# Redesigning a Three-Helix Minibinder Against a Bacterial Thioesterase

Our target is 4-hydroxybenzoyl-CoA thioesterase from an Acidimicrobiaceae bacterium.

Target sequence: MTYSHEVRIRYADCDMQGVVYNAHYLTFVDDAFDCWLRSLDLAFEEVYGWEVMLKKAEITWQTPVKFANKLQIRCEIESWGNTSFTVHFEGKVEDEPSFITSVIYVCVDHENYRPIPVPQELHDHLATAQNS

Starting binder sequence: SEDVKKVKEELRGVMRKLQREKLSMLKEKASPEEVRKVADEALKEAQSILSRHFEKADPEDREKYGRLFEKFLEFYMNVVARLLREVQ

Predicted starting complex, target first:
Amino acid sequence: MTYSHEVRIRYADCDMQGVVYNAHYLTFVDDAFDCWLRSLDLAFEEVYGWEVMLKKAEITWQTPVKFANKLQIRCEIESWGNTSFTVHFEGKVEDEPSFITSVIYVCVDHENYRPIPVPQELHDHLATAQNS
Amino acid sequence: SEDVKKVKEELRGVMRKLQREKLSMLKEKASPEEVRKVADEALKEAQSILSRHFEKADPEDREKYGRLFEKFLEFYMNVVARLLREVQ
């Protein structure tokens, strides 16, 4: 089972035509993933001693998202690396495809921001949630 | 200090253990009674860690230990609340 996150599009998210600015899609997916981590009790960086940082994002836009739309973002793990992992995001408005995004996150030490191996608790919780 | 670093490492151990137990209890559909027992053990362990270090610490370290414990409690309460909602 994948994680789903809803964004209600505000006027401030849009250009004068009521269409969402392309750059905001990155914020939406990053917020969606952050919410996923919070739902697994994995957003306690000072307690865990690690955090994730966005390294690379690739976005393919399909149907434009407009003011007042309810954007549904589905999140799932695409692949695991040693110090990184890739998250796949699919955005839809009323079942119509809106965008597809692939994001590479790097696991880092909370204090010095150097890459570390993917923490076991991060991997196990995301893998379990995805397979549930 | 070295003591603060040690307290951080010990609390991370408690956090990691509780997270593993959370996954197991969710998979096995643990009872609310089992959840409370596991939660109580985690809290007692964290309190024990703090107790061993707090009484001997200077005021600066005591303040750091207090903040560390507050962060642990935020984590702990979120985990316990989620578990109790999911097993009922």
């Amino acid at each position: 089972m994948t994680y789903s996150h809803e964004v209600r599009i505000r006027y401030a998210d849009c250009d004068m035509q009521g269409v969402v600015y392309n750059a905001h899609y990155l914020t939406f997916v990053d917020d969606a993933f952050d919410c996923w981590l919070r739902s697994l009790d994995l957003a306690f960086e000072e307690v865990y001693g690690w955090e994730v940082m966005l390294k690379k994002a690739e976005i393919t836009w399909q149907t434009p998202v407009k003011f007042a739309n309810k954007l549904q973002i589905r999140c799932e793990i695409e692949s695991w690396g040693n110090t990184s992992f890739t998250v796949h995001f699919e955005g839809k408005v009323e079942d119509e495809p809106s965008f597809i995004t692939s994001v590479i996150y790097v696991c880092v030490d909370h204090e010095n921001y150097r890459p570390i191996p993917v923490p076991q608790e991060l991997h196990d919780h995301l893998a379990t949630a995805q397979n549930s | 200090s070295e003591d603060v670093k040690k307290v951080k490492e010990e609390l991370r151990g408690v956090m990691r253990k509780l997270q593993r137990e959370k996954l197991s209890m969710l998979k096995e559909k643990a009872s609310p009674e089992e959840v409370r027992k596991v939660a109580d053990e985690a809290l007692k362990e964290a309190q024990s860690i703090l107790s061993r270090h707090f009484e001997k610490a200077d005021p600066e370290d005591r303040e750091k230990y207090g903040r560390l414990f507050e962060k642990f409690l935020e984590f702990y309460m979120n985990v316990v609340a989620r578990l109790l909602r999911e097993v009922q």

Nothing here is measured: the complex structures are computed, and binding is judged from those same predictions.

## 1. Tryptophan in place of Glu74

We begin with the starting design as the working design. Glu74 sits on the binder's helix 3, where it packs against the target's Phe44, a loop residue. The substitution trades a charged side chain for a large aromatic one.

For this variant, the interface with the target is predicted to bind worse, so Glu74 stays. The model doesn't settle on a reliable placement for the complex, so we can't read new contacts for Trp74. The added bulk may be hard to fit here, but that is only an inference.

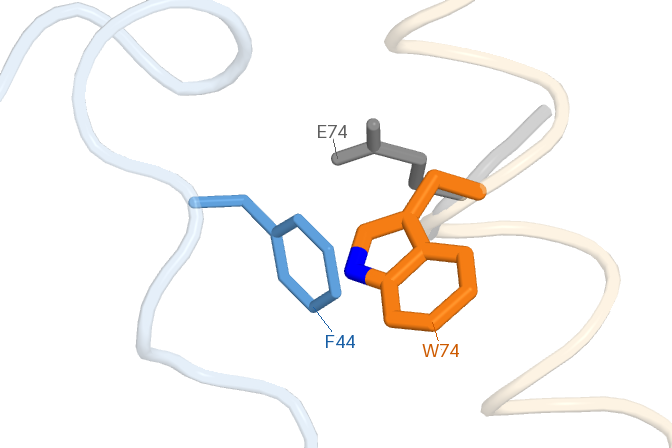
Tryptophan in place of Glu74, with the old side chain in gray, the new one in orange and the target's Phe44 in blue. Each close-up shows one of several predicted models, with close polar atoms joined by dashes; the text counts only contacts that most of the models share.

## 2. Isoleucine in place of Leu11

Leu11 is on helix 1 of the binder and has no lasting contact with the target. The substitution keeps the side chain greasy and about the same size, changing only its branching.

Predicted affinity for the target is maintained, and the working design keeps Leu11. Ile11 just grazes the target's Val47. Swapping one hydrophobic side chain for another of equal size, at the margin of the interface, probably changes too little to matter.

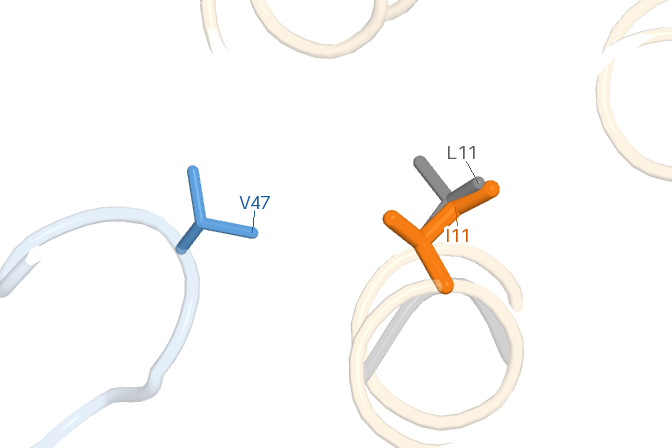
Isoleucine in place of Leu11, shown with the target's Val47.

## 3. Leucine in place of Phe75

Phe75, on helix 3, packs against Asp41 and Phe44 in the target's loops. The substitution replaces an aromatic ring with a smaller, more flexible hydrophobic side chain.

We'd expect this variant's binding to be stronger than the working design's, so Leu75 is carried forward. Leu75 still packs on Asp41 and Phe44, and now reaches the target's Val47 and Tyr48 as well. There is a cost elsewhere: the binder's Lys22 loses its hydrogen bonds to the Leu40 backbone and to His125, and its packing on His125. The wider hydrophobic contact around Leu75 plausibly outweighs that.

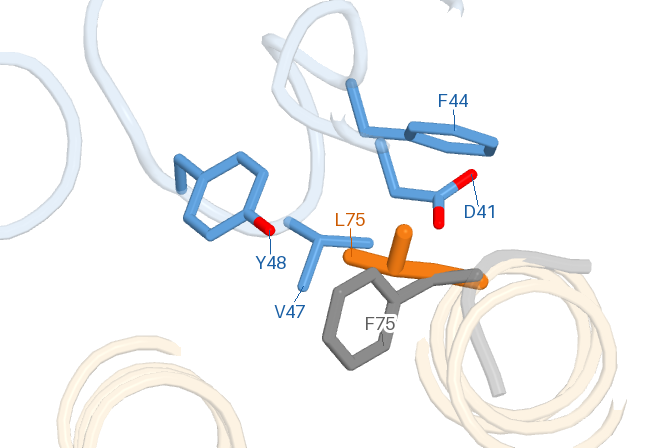
Leucine in place of Phe75, shown with the target's Asp41, Phe44, Val47 and Tyr48.

## 4. Leucine in place of Asp3

Asp3 lies near the start of helix 1 and has no steady contact with the target. The substitution swaps a negative charge for a hydrophobic side chain.

One would expect this variant to bind the target just as tightly as the working design, which keeps Asp3. Leu3 finds no steady contact either. A position this detached from the target likely has little direct say in binding.

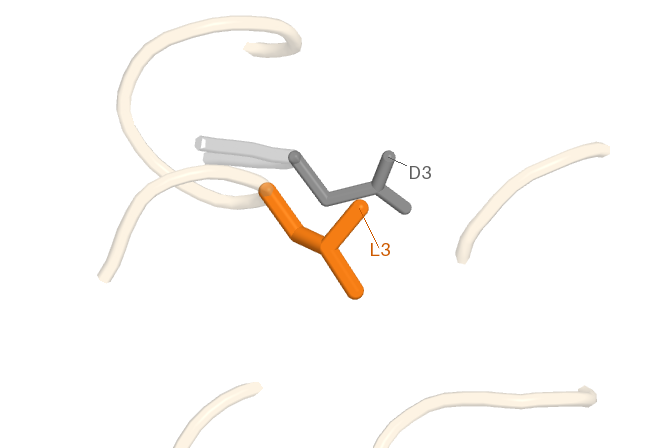
Leucine in place of Asp3, with no target residue close enough to be drawn.

## 5. Glycine in place of Leu23

Leu23, on helix 1, packs against three residues on the target's helices: Asp124, His125 and Thr128. The substitution removes the side chain altogether.

The predictions place this variant far below the working design, and Leu23 is retained. No dependable placement comes out of the model, so there are no new contacts to read. The likeliest reason is the loss of the hydrophobic side chain that did the packing.

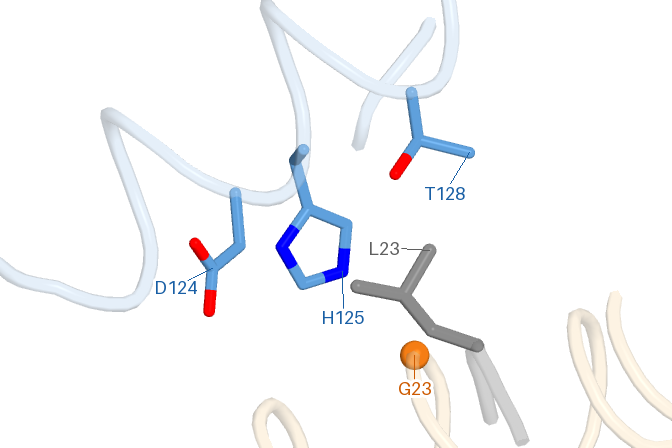
Glycine in place of Leu23, shown with the target's Asp124, His125 and Thr128.

## 6. Valine in place of Leu23

Same position, same starting contacts: Leu23 packs on the target's Asp124, His125 and Thr128. This time the substitution is gentler, since valine is still hydrophobic but shorter than leucine.

For this variant, the interface is predicted to bind much worse, and again Leu23 stays. The modelled complex is once more too uncertain to give contacts for Val23. Hydrophobic character alone seems not to be enough; leucine's extra reach probably matters too.

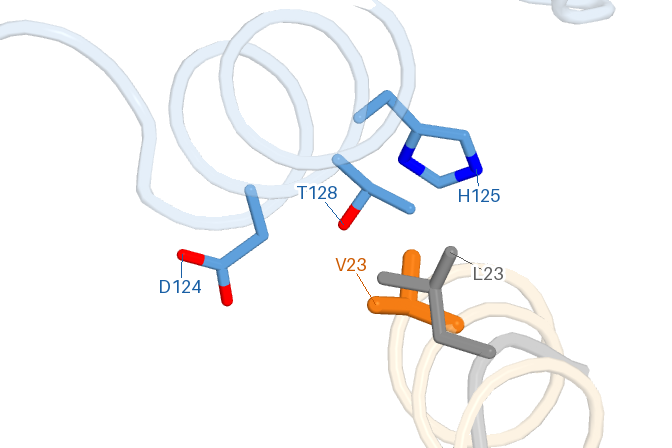
Valine in place of Leu23, shown with the target's Asp124, His125 and Thr128.

## 7. Glutamine in place of Asn78

Asn78 is on helix 3, where in the working design it makes only slight contact with the target's Asp41 and Phe44. The substitution keeps the amide and lengthens the side chain.

Predicted affinity for the target holds steady, and Asn78 is kept. On paper the contacts look richer: Gln78 hydrogen-bonds to Asp41 and packs on Phe44, while the binder's Lys22 gains a hydrogen bond to the Leu40 backbone. The contacts alone don't explain why this brings no predicted benefit.

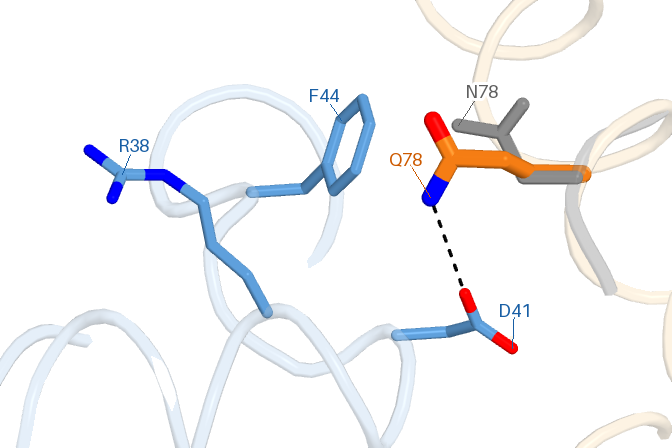
Glutamine in place of Asn78, shown with the target's Arg38, Asp41 and Phe44.

## 8. Glycine in place of Arg12

Arg12, on helix 1, looks busy. Its side chain hydrogen-bonds to the backbone of the target's Val47 and packs on Val47, Tyr48 and Gly49. The substitution strips all of that away.

We'd expect this variant's binding to be much stronger than the working design's, and Gly12 is carried forward. Gly12 itself only brushes Val47. Nearby, the binder's Gln19 gains a side-chain hydrogen bond to the Leu40 backbone and a backbone hydrogen bond to His125. One reading is that the large arginine was crowding this spot, and that its removal lets the surroundings settle better.

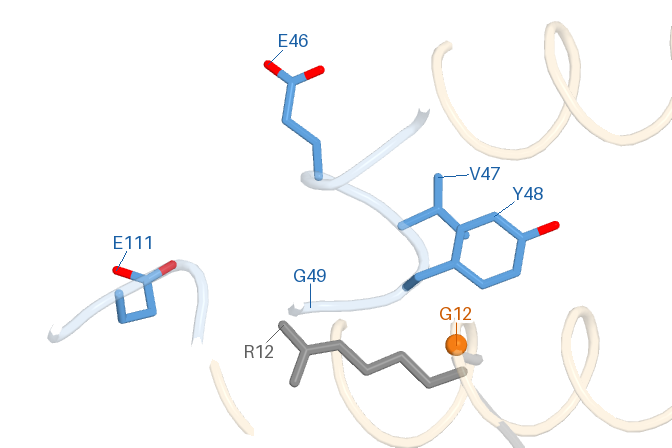
Glycine in place of Arg12, shown with the target's Glu46, Val47, Tyr48, Gly49 and Glu111.

## 9. Leucine in place of Lys22

Lys22 sits on helix 1, and in the current working design it lightly touches the target's Asp41 and His125. The substitution exchanges a positive charge for a hydrophobic side chain.

One would expect this variant to bind the target far more weakly than the working design, so Lys22 stays. The model offers no trustworthy arrangement from which to read Leu22's contacts. Losing a positive charge close to the acidic Asp41 may be part of the trouble, though light contacts hardly account for so large a drop.

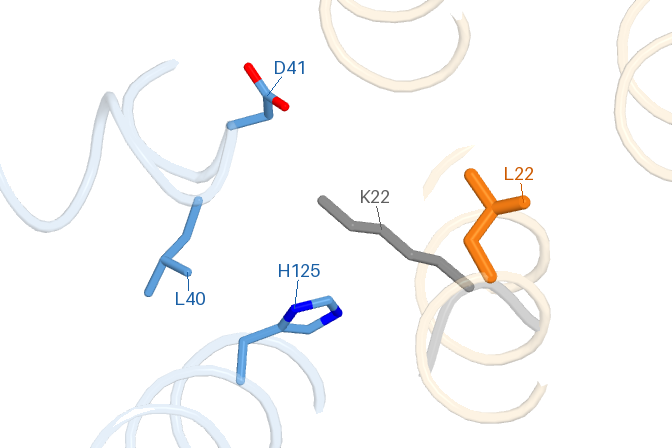
Leucine in place of Lys22, laid onto the earlier design's pose and shown with the target's Leu40, Asp41 and His125.

## 10. Isoleucine in place of Gly12

We return to position 12 on helix 1, where Gly12 barely meets the target's Val47. The substitution puts a branched hydrophobic side chain into that space.

The predictions rank this variant far below the working design, and Gly12 is kept. The complex can't be placed with any confidence, so Ile12's contacts are unknown. Together with the arginine result, this suggests that the position favors having almost no side chain, whether the alternative is charged or greasy.

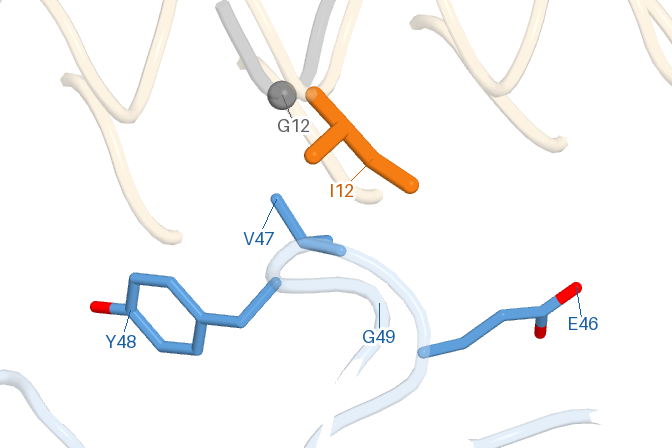
Isoleucine in place of Gly12, shown with the target's Glu46, Val47, Tyr48 and Gly49.

## 11. Isoleucine in place of Lys8

Lys8, on helix 1, forms a salt bridge with Glu111 in a target loop. The substitution removes the charge and offers a hydrophobic side chain instead.

For this variant, the interface is predicted to bind worse, and Lys8 remains. Ile8 has only faint contact with the target's Glu46, Val47 and Glu111. An uncharged side chain can't replace a salt bridge, which probably explains the loss.

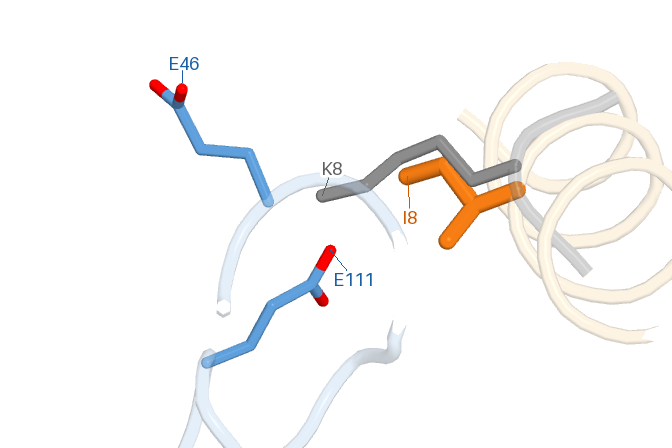
Isoleucine in place of Lys8, shown with the target's Glu46 and Glu111.

## 12. Asparagine in place of Val79

Val79 is on helix 3 and packs against the target's Asp41. The substitution is close in size but swaps a hydrophobic side chain for a polar one.

Predicted affinity for the target worsens sharply, so Val79 stays. Asn79 still packs on Asp41. The binder's Lys22 even gains a salt bridge with Asp41, while Gln19 loses its hydrogen bond to the Leu40 backbone. These changes don't clearly account for so large a fall; the added polarity may be what the position tolerates poorly.

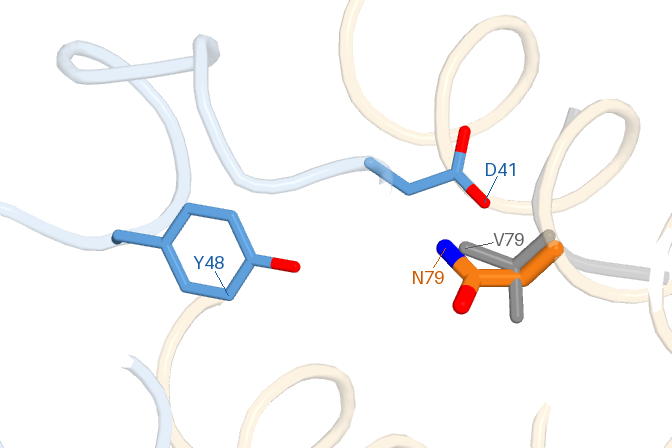
Asparagine in place of Val79, shown with the target's Asp41 and Tyr48.

## 13. Methionine in place of Gln19

Gln19 sits on helix 1. Its side chain hydrogen-bonds to the backbone of the target's Leu40 and Asp41 and to Tyr48 and His125, and it packs on those last two. Its own backbone also hydrogen-bonds to His125. The substitution gives up the polar amide for a flexible hydrophobic side chain.

We'd expect this variant's binding to be stronger than the working design's, and Met19 is carried forward. The side-chain hydrogen bonds are gone, but the packing on Tyr48 and His125 remains, as does the backbone hydrogen bond. The binder's Lys22 now packs on His125 too. Hydrophobic contact with these two rings plausibly suits the site better than the lost polar bonds did.

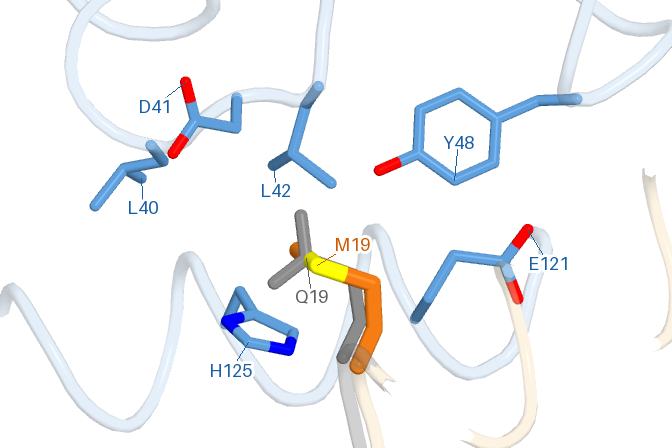
Methionine in place of Gln19, shown with the target's Leu40, Asp41, Leu42, Tyr48, Glu121 and His125.

## 14. Arginine in place of Ser24

Ser24 is on helix 1 but has no steady contact with the target. The substitution introduces a long, positively charged side chain.

One would expect this variant to bind the target just as tightly as the working design, which keeps Ser24. Arg24, for all its length, makes no steady contact either, which fits the flat result.

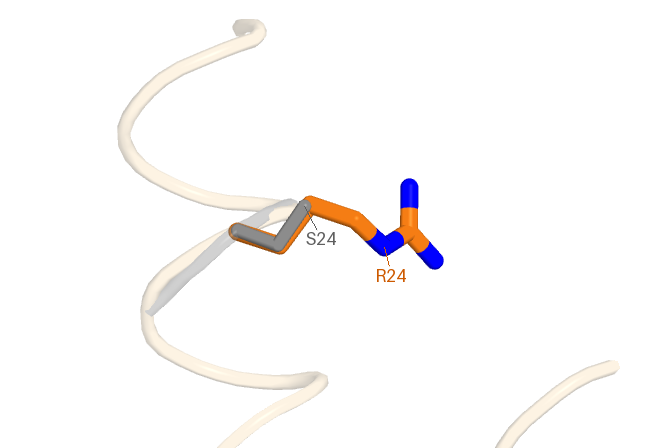
Arginine in place of Ser24, with no target residue close enough to be drawn.

## 15. Threonine in place of Val79

Back to helix 3, where Val79 packs on the target's Asp41. Threonine has nearly valine's shape, with a hydroxyl in place of one methyl.

The predictions place this variant below the working design, and Val79 is retained. Thr79 touches Asp41 only lightly. As with asparagine, a more polar side chain appears to suit this position less well than valine.

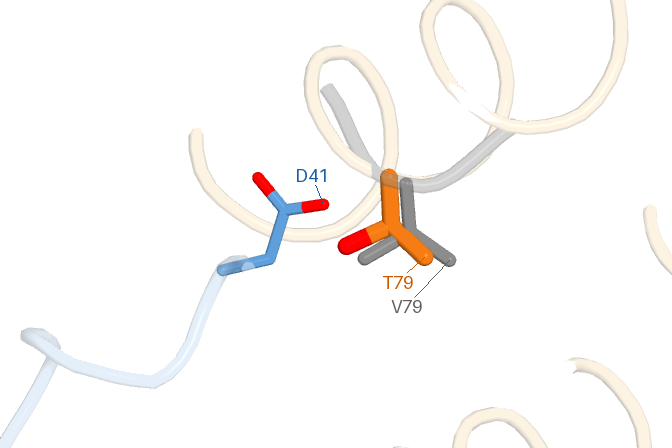
Threonine in place of Val79, shown with the target's Asp41.

## 16. Phenylalanine in place of Leu50

Leu50 is on helix 2 and makes no steady contact with the target. The substitution enlarges a hydrophobic side chain and makes it aromatic.

For this variant, the interface is predicted to bind no differently, and Leu50 stays. Phe50 doesn't meet the target either, so a direct effect would be surprising.

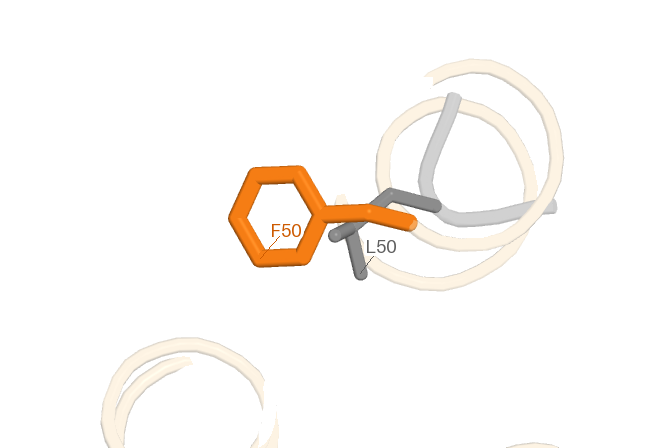
Phenylalanine in place of Leu50, with no target residue close enough to be drawn.

## 17. Histidine in place of Arg82

Arg82, on helix 3, packs on the target's Ser39, hydrogen-bonds to its backbone and forms a salt bridge with Asp41. The substitution brings in a shorter side chain.

Predicted affinity for the target is maintained, and Arg82 is kept. His82 gives up Ser39 but hydrogen-bonds to Asp41 and packs on it, and the binder's Met19 now packs on Asp41 as well. Keeping a polar link to Asp41 may be enough to compensate.

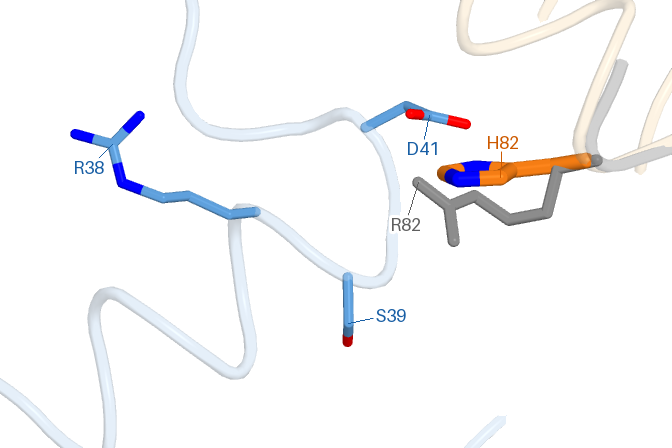
Histidine in place of Arg82, shown with the target's Arg38, Ser39 and Asp41.

## Where the design ends up

The best design is the one that carries Leu75, Gly12 and Met19, and it is predicted to bind far better than the starting design.

Final binder sequence: SEDVKKVKEELGGVMRKLMREKLSMLKEKASPEEVRKVADEALKEAQSILSRHFEKADPEDREKYGRLFEKFLELYMNVVARLLREVQ

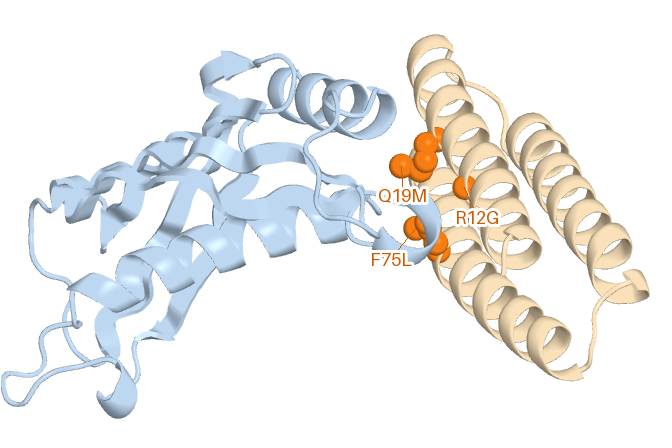
The whole final complex, with the target in pale blue, the binder in pale orange and the side chains that differ from the start as orange spheres.

## What this target wants from a binder

Helix 1 carries much of the predicted interface. The predictions favor leucine at position 23, against Asp124, His125 and Thr128; both smaller replacements fare far worse. They favor methionine over glutamine at 19, beside Tyr48 and His125, and lysine at 8, opposite Glu111. Lysine also beats leucine at 22, though its contacts shift from design to design. At 12 they favor glycine, and both larger side chains tried there do much worse.

On helix 3, leucine is preferred to phenylalanine at 75, where it spans Asp41, Phe44, Val47 and Tyr48. Valine at 79 beats both polar alternatives, and glutamate at 74 beats tryptophan. Position 82 accepts arginine or histidine, each of which engages Asp41.

So the predictions favor well-fitted hydrophobic side chains near the target's rings and positive charge near its acids. They advise against bulk at 12, polarity at 79 and trimming at 23. They also caution against counting contacts: arginine at 12 and glutamine at 19 had plenty, yet simpler side chains are predicted to serve better.